# Fitting a nanobody to a cupin domain

How does a flexible loop grip a surface that mixes greasy side chains with exposed backbone? Nonpolar groups gain from burial, while polar groups that shed their water need new partners. Our target, a cupin domain-containing protein from Phenylobacterium sp., poses both problems at one site, where hydrophobic strand residues lie beside proline-rich loops. All structures and outcomes here come from computation, and none has been measured.

Target sequence: MPAELTGDIDPTTAWPDNRFAPTANGTSCFVIEVPPDAPYTPPFMHSTETLDYLVVLRGEIYCVLEDGEVLLKTGDICVQRGARHAWSNRTSAPCLLFAVMIDGVSG

Starting nanobody: QVQLVESGGGLVQAGASLRLSCAASGSISNSDGSKLGWYRQAPGKQRELVAAIKTRDDSTNYADSVKGRFTISRDRAKNMVYLQMNSLKPEDTAVYYCNFVKPNPFYSEDSWGQGTQVTVSS

The two are predicted to dock like this:
């Protein structure tokens, strides 16, 4: 199986309908309400070619990584540097996030 | 946005076959992580995945309990997804739901059909 080091034709971050992604060389800045996890759909592991700054404004949320997970509570800051991750809201209430996504260049 | 309508359910005897169909209307992207699938829910039980198909490359995933008996397939031109169910058992009795999942970086957006009843008598 997994030949994962190829510069592969399947760019997992290519979401044509991704309203959150910044334009090339740009930034996006927004507030998003993350609902509780859908009861039958596991959190979606993904990556983006962006530098992301996130702050939990209300509630709490897990950032799920390939080698563990971190609970973020109201007031916590998360910096994502293109790693594979998923968001999981395991509560019964929405989590409110402030986010800045900055278009990145792979080095 | 995506609307899903299931058909093909019914009452059959153990060992029989059924084919479920799901008509999807609306815009379905074939270039992201979207999935179409079938879930089922028996009385008093939680809804569980039966089979899923990725819209990008038609790769499939099956629950262990149905592997080798059920096949999911898709007609991209008609926006149809199918579940061929062979060698049916009484344990397959459930309401079967068609599902569409569109992921975004923070959560997944789900669409569900109203369900179709499959009853397998012994």
């Amino acid at each position: 199986m997994p030949a994962e080091l190829t510069g592969d034709i399947d760019p997992t971050t290519a979401w044509p309908d991704n309203r959150f992604a910044p334009t090339a060389n740009g930034t996006s800045c927004f507030v998003i309400e993350v609902p509780p996890d859908a009861p039958y759909t596991p959190p979606f592991m993904h990556s983006t070619e962006t530098l992301d700054y996130l702050v939990v404004l209300r509630g709490e949320i897990y950032c799920v990584l390939e080698d563990g997970e971190v609970l973020l509570k109201t007031g916590d800051i998360c910096v994502q540097r293109g790693a594979r991750h998923a968001w999981s809201n395991r509560t019964s209430a929405p989590c409110l996030l402030f986010a800045v996504m900055i278009d990145g260049v792979s080095g | 946005q995506v609307q899903l309508v299931e058909s093909g359910g019914g009452l059959v005897q153990a060992g029989a076959s059924l084919r479920l169909s799901c008509a999807a209307s609306g815009s379905i992207s074939n270039s992201d992580g979207s999935k179409l699938g079938w879930y089922r829910q028996a009385p008093g039980k939680q809804r569980e995945l039966v089979a899923a198909i990725k819209t990008r490359d038609d790769s499939t995933n099956y629950a262990d309990s149905v592997k080798g008996r059920f096949t999911i397939s898709r007609d991209r031109a008609k926006n149809m997804v199918y579940l061929q169910m062979n060698s049916l058992k009484p344990e397959d009795t459930a309401v079967y739901y068609c599902n569409f999942v569109k992921p975004n970086p923070f959560y997944s957006e789900d669409s569900w059909g109203q369900g179709t009843q499959v009853t397998v008598s012994s």

Residues are numbered sequentially along each chain, without an antibody numbering scheme. The binder makes most of its contacts through CDR3, while its framework residues Tyr39, Arg47 and Trp112 rest against target Tyr40. Each variant is built on the best design so far, called the reference, and compared with it.

## Leucine in place of Tyr107

In the binder's CDR3, Tyr107 lies against target Ile32 and Pro35 and hydrogen-bonds to target Arg19. Swapping it for leucine is predicted to impair binding, and the variant has no reliable pose. Leucine keeps the hydrophobic character, but the lost ring and hydroxyl may both matter.

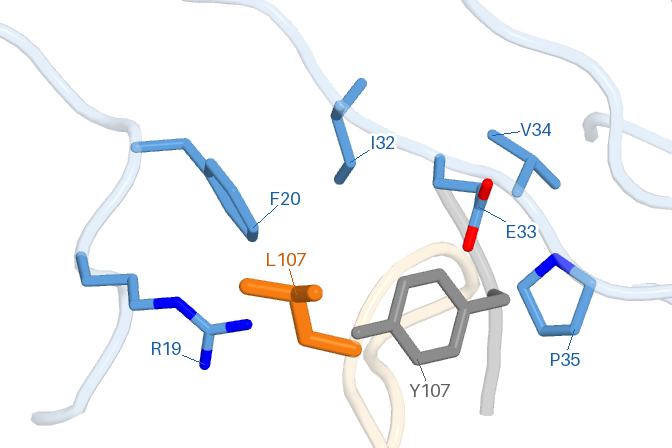
Leucine (new, orange) in place of Tyr107 (old, gray), laid onto the reference pose near target Arg19, Ile32 and Pro35 (blue). In every panel, a dashed line is a polar contact in that particular model; the text counts only contacts that most of the models share.

## Asparagine in place of Pro105, glutamine in place of Phe106

Binder Pro105 touches target Trp15, Asn18, Phe20 and His46, and its backbone hydrogen-bonds to His46. Its neighbor Phe106 sits in a pocket formed by target Phe20, Phe30, Ile32, Leu54, Trp87 and Leu97. With both swaps, the variant ranks worse and cannot be placed with confidence. Burying a polar amide in that pocket is a plausible cost, although the two effects cannot be separated.

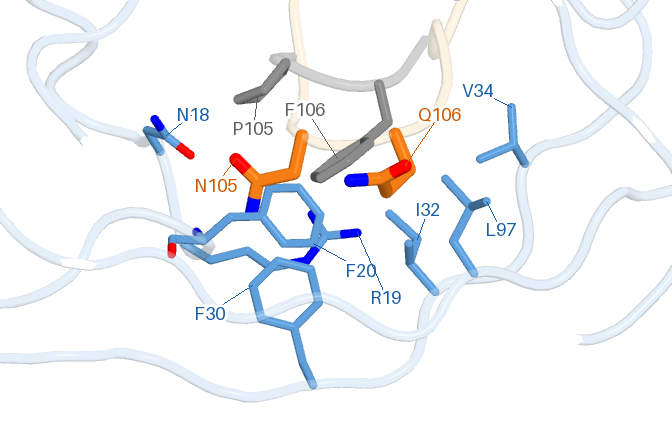
Asparagine at 105 and glutamine at 106, laid onto the reference pose near target Asn18, Phe20, Phe30 and Ile32.

## Asparagine in place of Ser31, methionine in place of Phe106

Ser31, in CDR1, only grazes target Ala14 and Pro16, whereas Phe106 occupies the hydrophobic pocket. Predicted affinity falls, and the pose is uncertain. Flexible methionine may fill the pocket less well than a flat ring, but the CDR1 swap could also contribute.

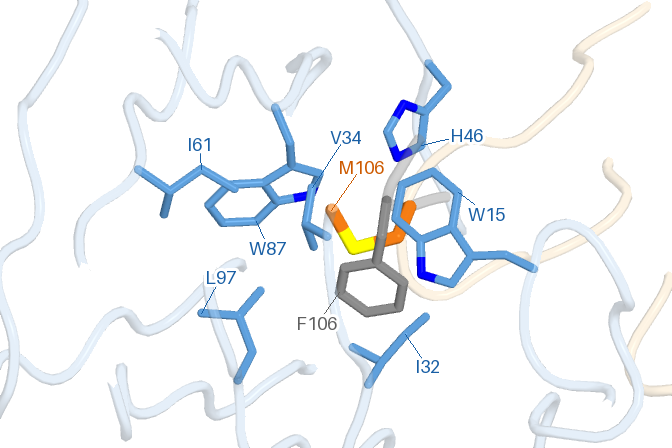
Methionine in place of Phe106, with target Ile32, Val34, Trp87 and Leu97.

## Aspartate in place of Pro105, asparagine in place of Ser108

Binder Pro105 contacts target Trp15, Asn18, Phe20 and His46, while Ser108 merely brushes target Thr41 and Phe44. This pair is predicted to improve binding, and the variant becomes the reference.

Asp105 keeps the Phe20 contact and the backbone bond to His46. Asn108 adds a hydrogen bond to the backbone of target Pro42, and Phe106 now also reaches target Val34. The new bond or a less constrained loop could explain the gain, so neither swap earns sole credit.

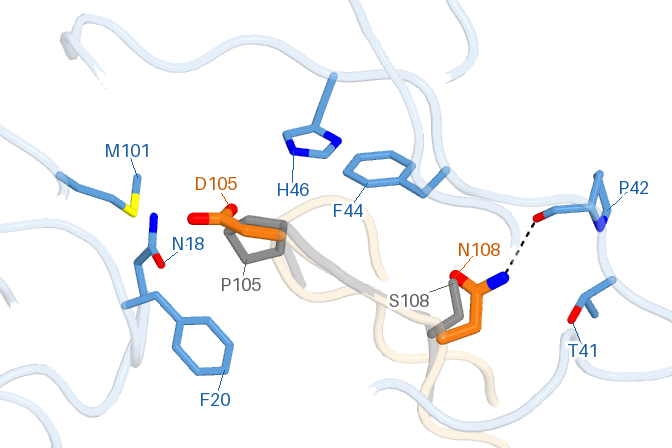
Aspartate at 105 and asparagine at 108, with target Phe20, Thr41, Pro42 and His46.

## Lysine in place of Asp110

Asp110, late in CDR3, makes only glancing contact with target Ala38 and Thr41. With lysine here, predicted affinity falls sharply and no dependable pose emerges. Such light contacts do not explain so large a loss, though the charge reversal may disturb the loop or its approach to the target.

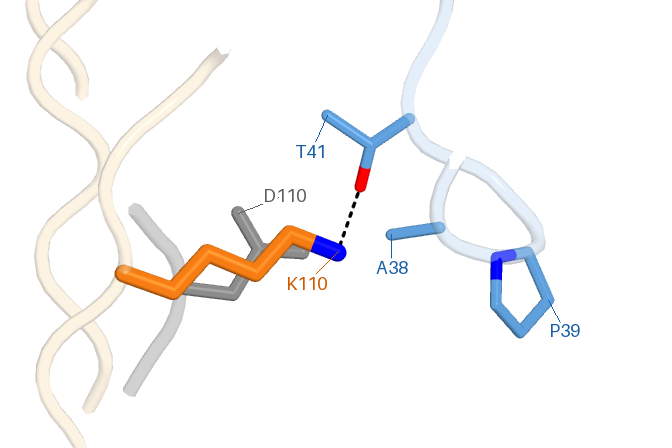
Lysine in place of Asp110, beside target Ala38, Pro39 and Thr41.

## Aspartate in place of Asn108

Binder Asn108 hydrogen-bonds to the backbone of target Pro42. The aspartate variant ranks far worse and lacks a trustworthy pose. Proline has no backbone NH, so its partner must donate a hydrogen to its carbonyl. An amide can do this, whereas a similarly shaped carboxylate cannot and would probably be repelled by that oxygen.

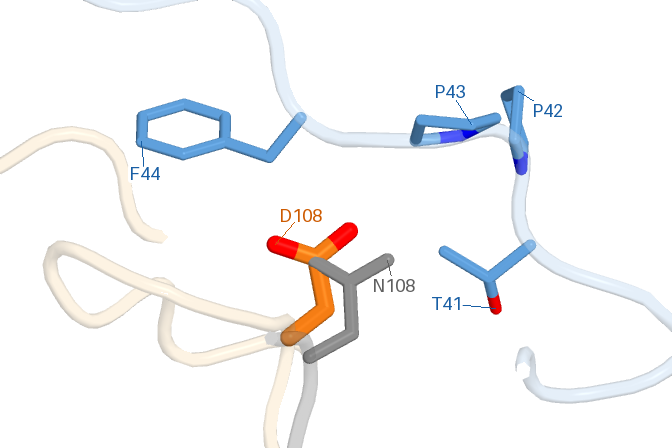
Aspartate in place of Asn108, beside target Thr41, Pro42, Pro43 and Phe44.

## Methionine in place of Tyr107

In the current reference, Tyr107 covers target Ile32, Val34 and Pro35. The methionine variant is predicted to bind much more weakly, with its placement unresolved. Like leucine, methionine is nonpolar but has no flat face, which suggests that this patch favors a ring.

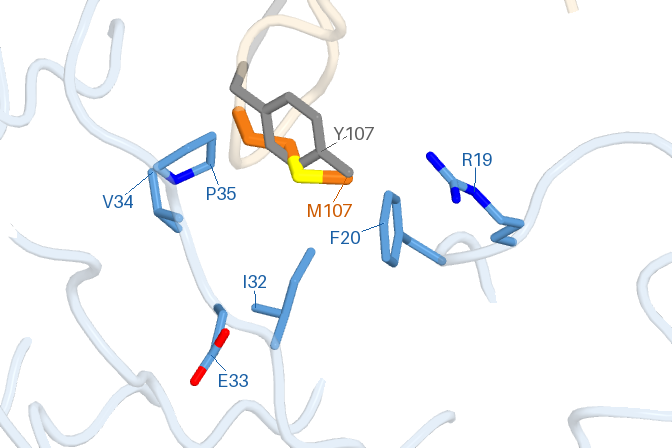
Methionine in place of Tyr107, near target Ile32, Val34 and Pro35.

## Leucine in place of Phe106

Binder Phe106 is enclosed by target Phe20, Phe30, Ile32, Val34, Leu54, Trp87 and Leu97. The leucine swap is predicted to impair binding severely, leaving no convincing pose. Because nothing else changes, the loss belongs to this position. A smaller, branched side chain probably leaves space unfilled and gives up ring-to-ring contacts.

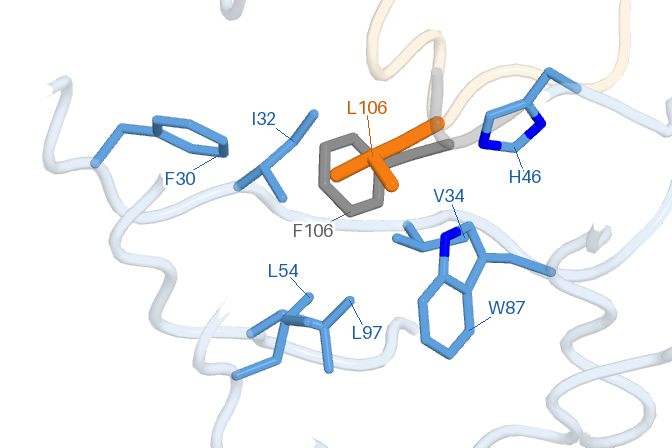
Leucine in place of Phe106, among target Phe30, Ile32, Leu54, Trp87 and Leu97.

## Glutamate in place of Asp32 and of Asp110

Binder Asp32, in CDR1, has no persistent target contact in the reference, and Asp110 just skims target Ala38 and Thr41. Each swap keeps the charge and adds a methylene. Predicted affinity rises, and both are carried into a new reference.

Glu32 now meets target Phe44. Glu110 rests on target Ala38 and hydrogen-bonds to Thr41, which binder Asn108 now touches too. Extra reach is the likely advantage, though either swap could supply most of it.

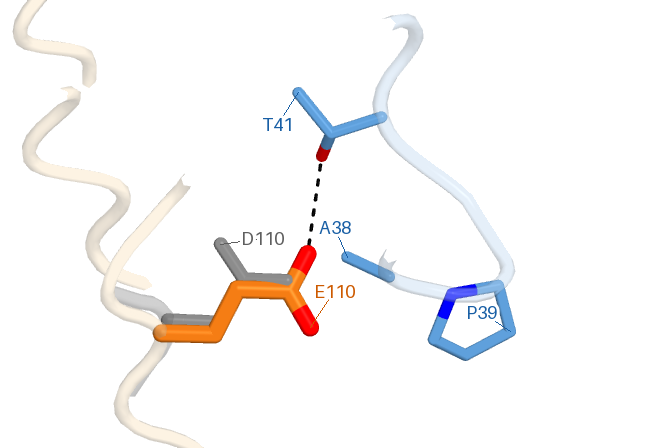
Glutamate in place of Asp110, with target Ala38, Pro39 and Thr41.

## Proline in place of Asp105, leucine in place of Tyr107

Binder Asp105 touches target Phe20 and bonds through its backbone to His46, while Tyr107 lies over target Val34 and Pro35. The variant ranks far worse, and its pose is unreliable. Leucine at 107 was unfavorable on its own and is therefore suspect, but restoring proline may add to the loss.

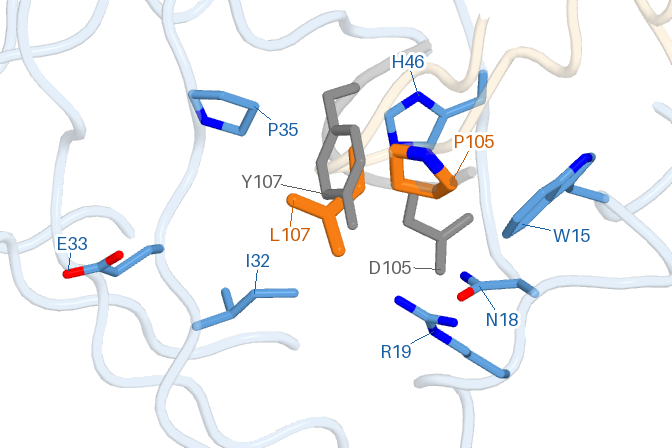
Proline at 105 and leucine at 107, near target Asn18, Ile32, Pro35 and His46.

## Serine in place of Tyr107

Here Tyr107, still against target Val34 and Pro35, gives way to a much smaller hydroxyl-bearing residue. A large drop in affinity is predicted. Ser107 retains the Pro35 contact but loses Val34, so a hydroxyl seems to be no substitute for the ring's broad surface.

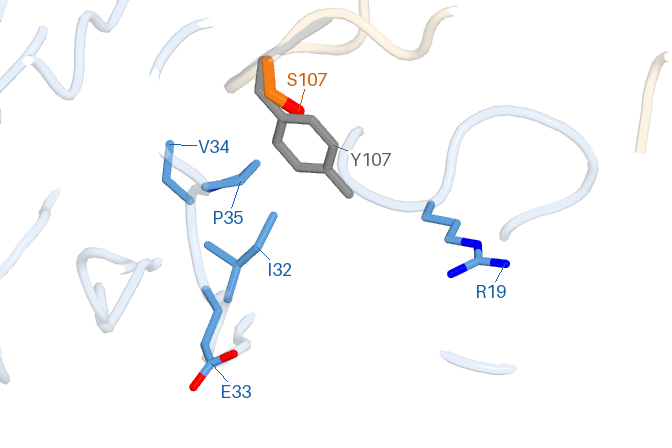
Serine in place of Tyr107, near target Ile32, Val34 and Pro35.

## Leucine in place of Pro103, threonine in place of Tyr107

Pro103, in CDR3, leans on target Phe44, and Tyr107 on target Val34 and Pro35. Together these swaps are predicted to impair binding.

Both new residues keep those partners. Binder Asp105 gains contact with target His46, and Glu110 gains packing and a backbone hydrogen bond with target Tyr40. However, binder Glu32 loses target Phe44, and Phe106 loses target Val34. The loops may be settling less snugly, with neither swap isolated as the cause.

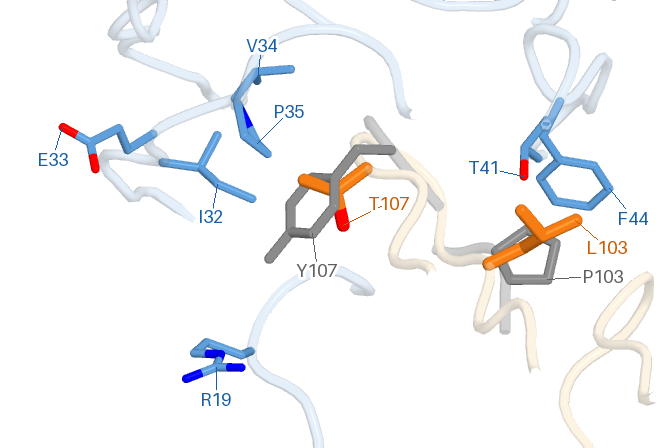
Leucine at 103 and threonine at 107, with target Val34, Pro35 and Phe44.

## Isoleucine in place of Gly33, methionine in place of Phe106

Gly33, in CDR1, sits at the fringe of target Phe44, while Phe106 fills the pocket. This variant is predicted to bind far more weakly and has no well-defined pose. Losing the ring is a likely cause, although a bulky residue replacing glycine could also strain CDR1.

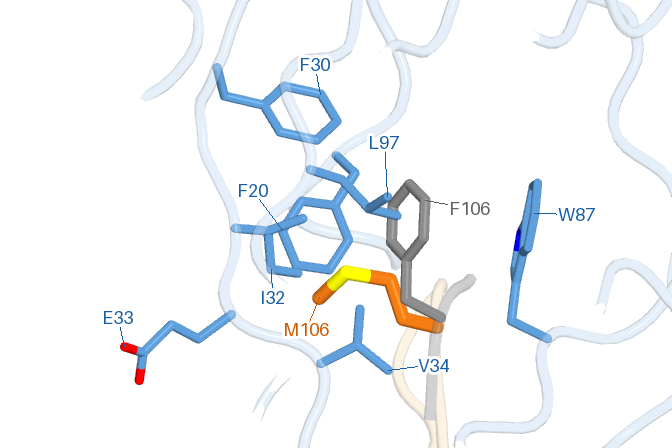
Methionine in place of Phe106, laid onto the reference pose among target Phe20, Phe30, Ile32 and Trp87.

## Serine in place of Gly33, leucine in place of Phe106

The same binder positions change, one at the edge of target Phe44 and one inside the pocket. Predicted affinity falls steeply, and the placement is doubtful. Leucine at 106 alone caused a large loss in an earlier reference, so this result says little about serine at 33.

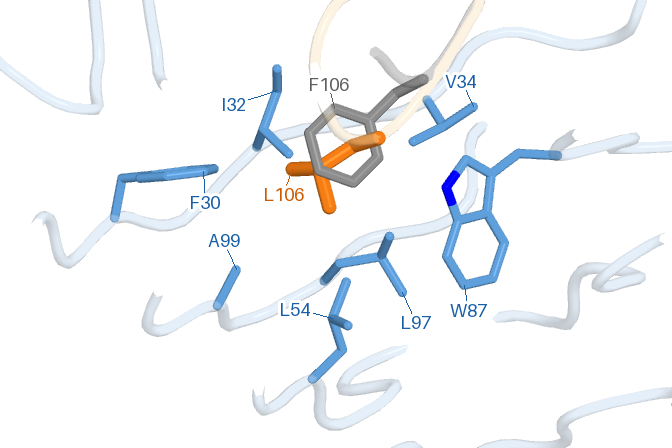
Leucine in place of Phe106, with target Phe30, Ile32, Leu54, Trp87 and Leu97.

## Serine in place of Glu109

Glu109 lies in CDR3 but has no lasting contact with the target. The serine variant ranks about level with the reference, which is retained.

Ser109 also makes no stable contact. Elsewhere, binder Asn104 meets target Asn18, and Asp105 forms a salt bridge with target Arg19 and a hydrogen bond to the backbone of target Phe20. Additional modelled contacts evidently need not raise predicted affinity.

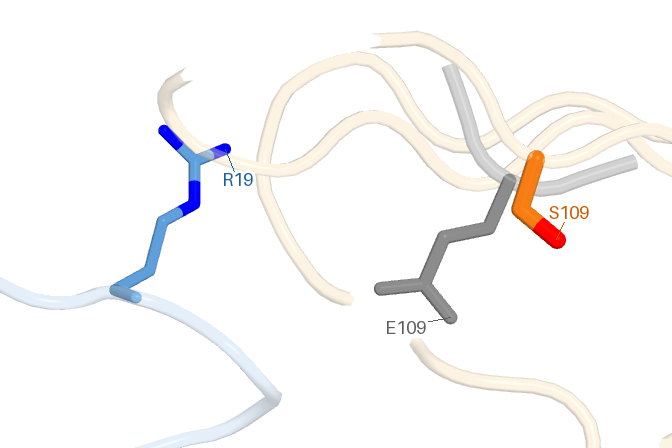
Serine in place of Glu109, with target Arg19.

## Serine in place of Pro103

Binder Pro103 rests against target Phe44, and its ring restricts the CDR3 backbone. With serine here, the variant is predicted to bind more tightly and becomes the reference.

Ser103 itself only brushes target Asn18 and Phe44. The gains appear elsewhere: binder Asn104 meets target Asn18, Asp105 meets target His46, and Glu110 meets target Pro39. Releasing the proline's constraint may let the loop seat better, although similar contacts arose in variants that did not improve.

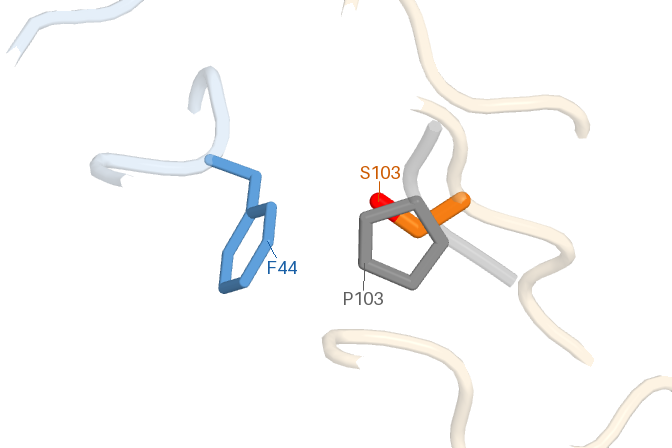
Serine in place of Pro103, beside target Phe44.

## The resulting design

This last reference is the best design overall. It carries Glu32, Ser103, Asp105, Asn108 and Glu110, ranks far better than the start, and has a confidently predicted interface.

Final nanobody: QVQLVESGGGLVQAGASLRLSCAASGSISNSEGSKLGWYRQAPGKQRELVAAIKTRDDSTNYADSVKGRFTISRDRAKNMVYLQMNSLKPEDTAVYYCNFVKSNDFYNEESWGQGTQVTVSS

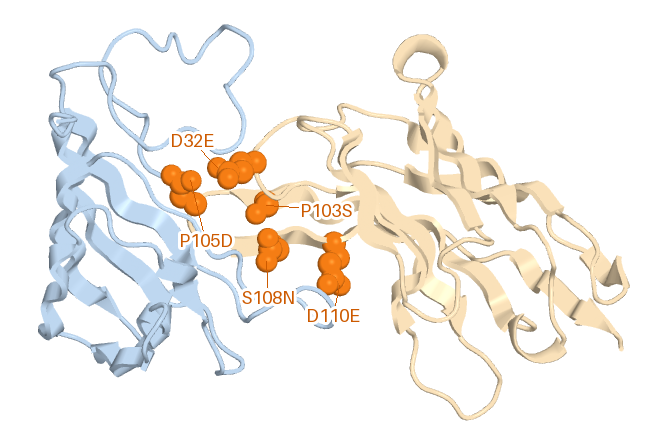
The final complex, with the target pale blue, the binder pale orange and the side chains that differ from the start as orange spheres.

## What this target asks of a binder

The predictions favor adjacent aromatic residues in CDR3. Binder Phe106 fills the pocket lined by target Phe20, Phe30, Ile32, Val34, Leu54, Trp87 and Leu97, while Tyr107 covers target Ile32, Val34 and Pro35. Every variant that replaces either ring ranks worse, though no other aromatic residue is tested.

Around this core, the models favor polar residues with suitable reach. Binder Asn108 offers a donor to the backbone of target Pro42, and Glu110 runs along target Ala38 to Thr41, hydrogen-bonding to Thr41 and the Tyr40 backbone. Binder Asp105 preserves the backbone bond to target His46, Glu32 reaches target Phe44, and the framework holds target Tyr40. The swaps at 32, 105, 108 and 110 enter in pairs, so their individual benefits remain uncertain. Serine is favored over proline at 103 on its own, while 109 tolerates either glutamate or serine.

The changes to avoid, on these predictions, are aliphatic or small polar replacements for the two rings, aspartate at 108 and lysine at 110.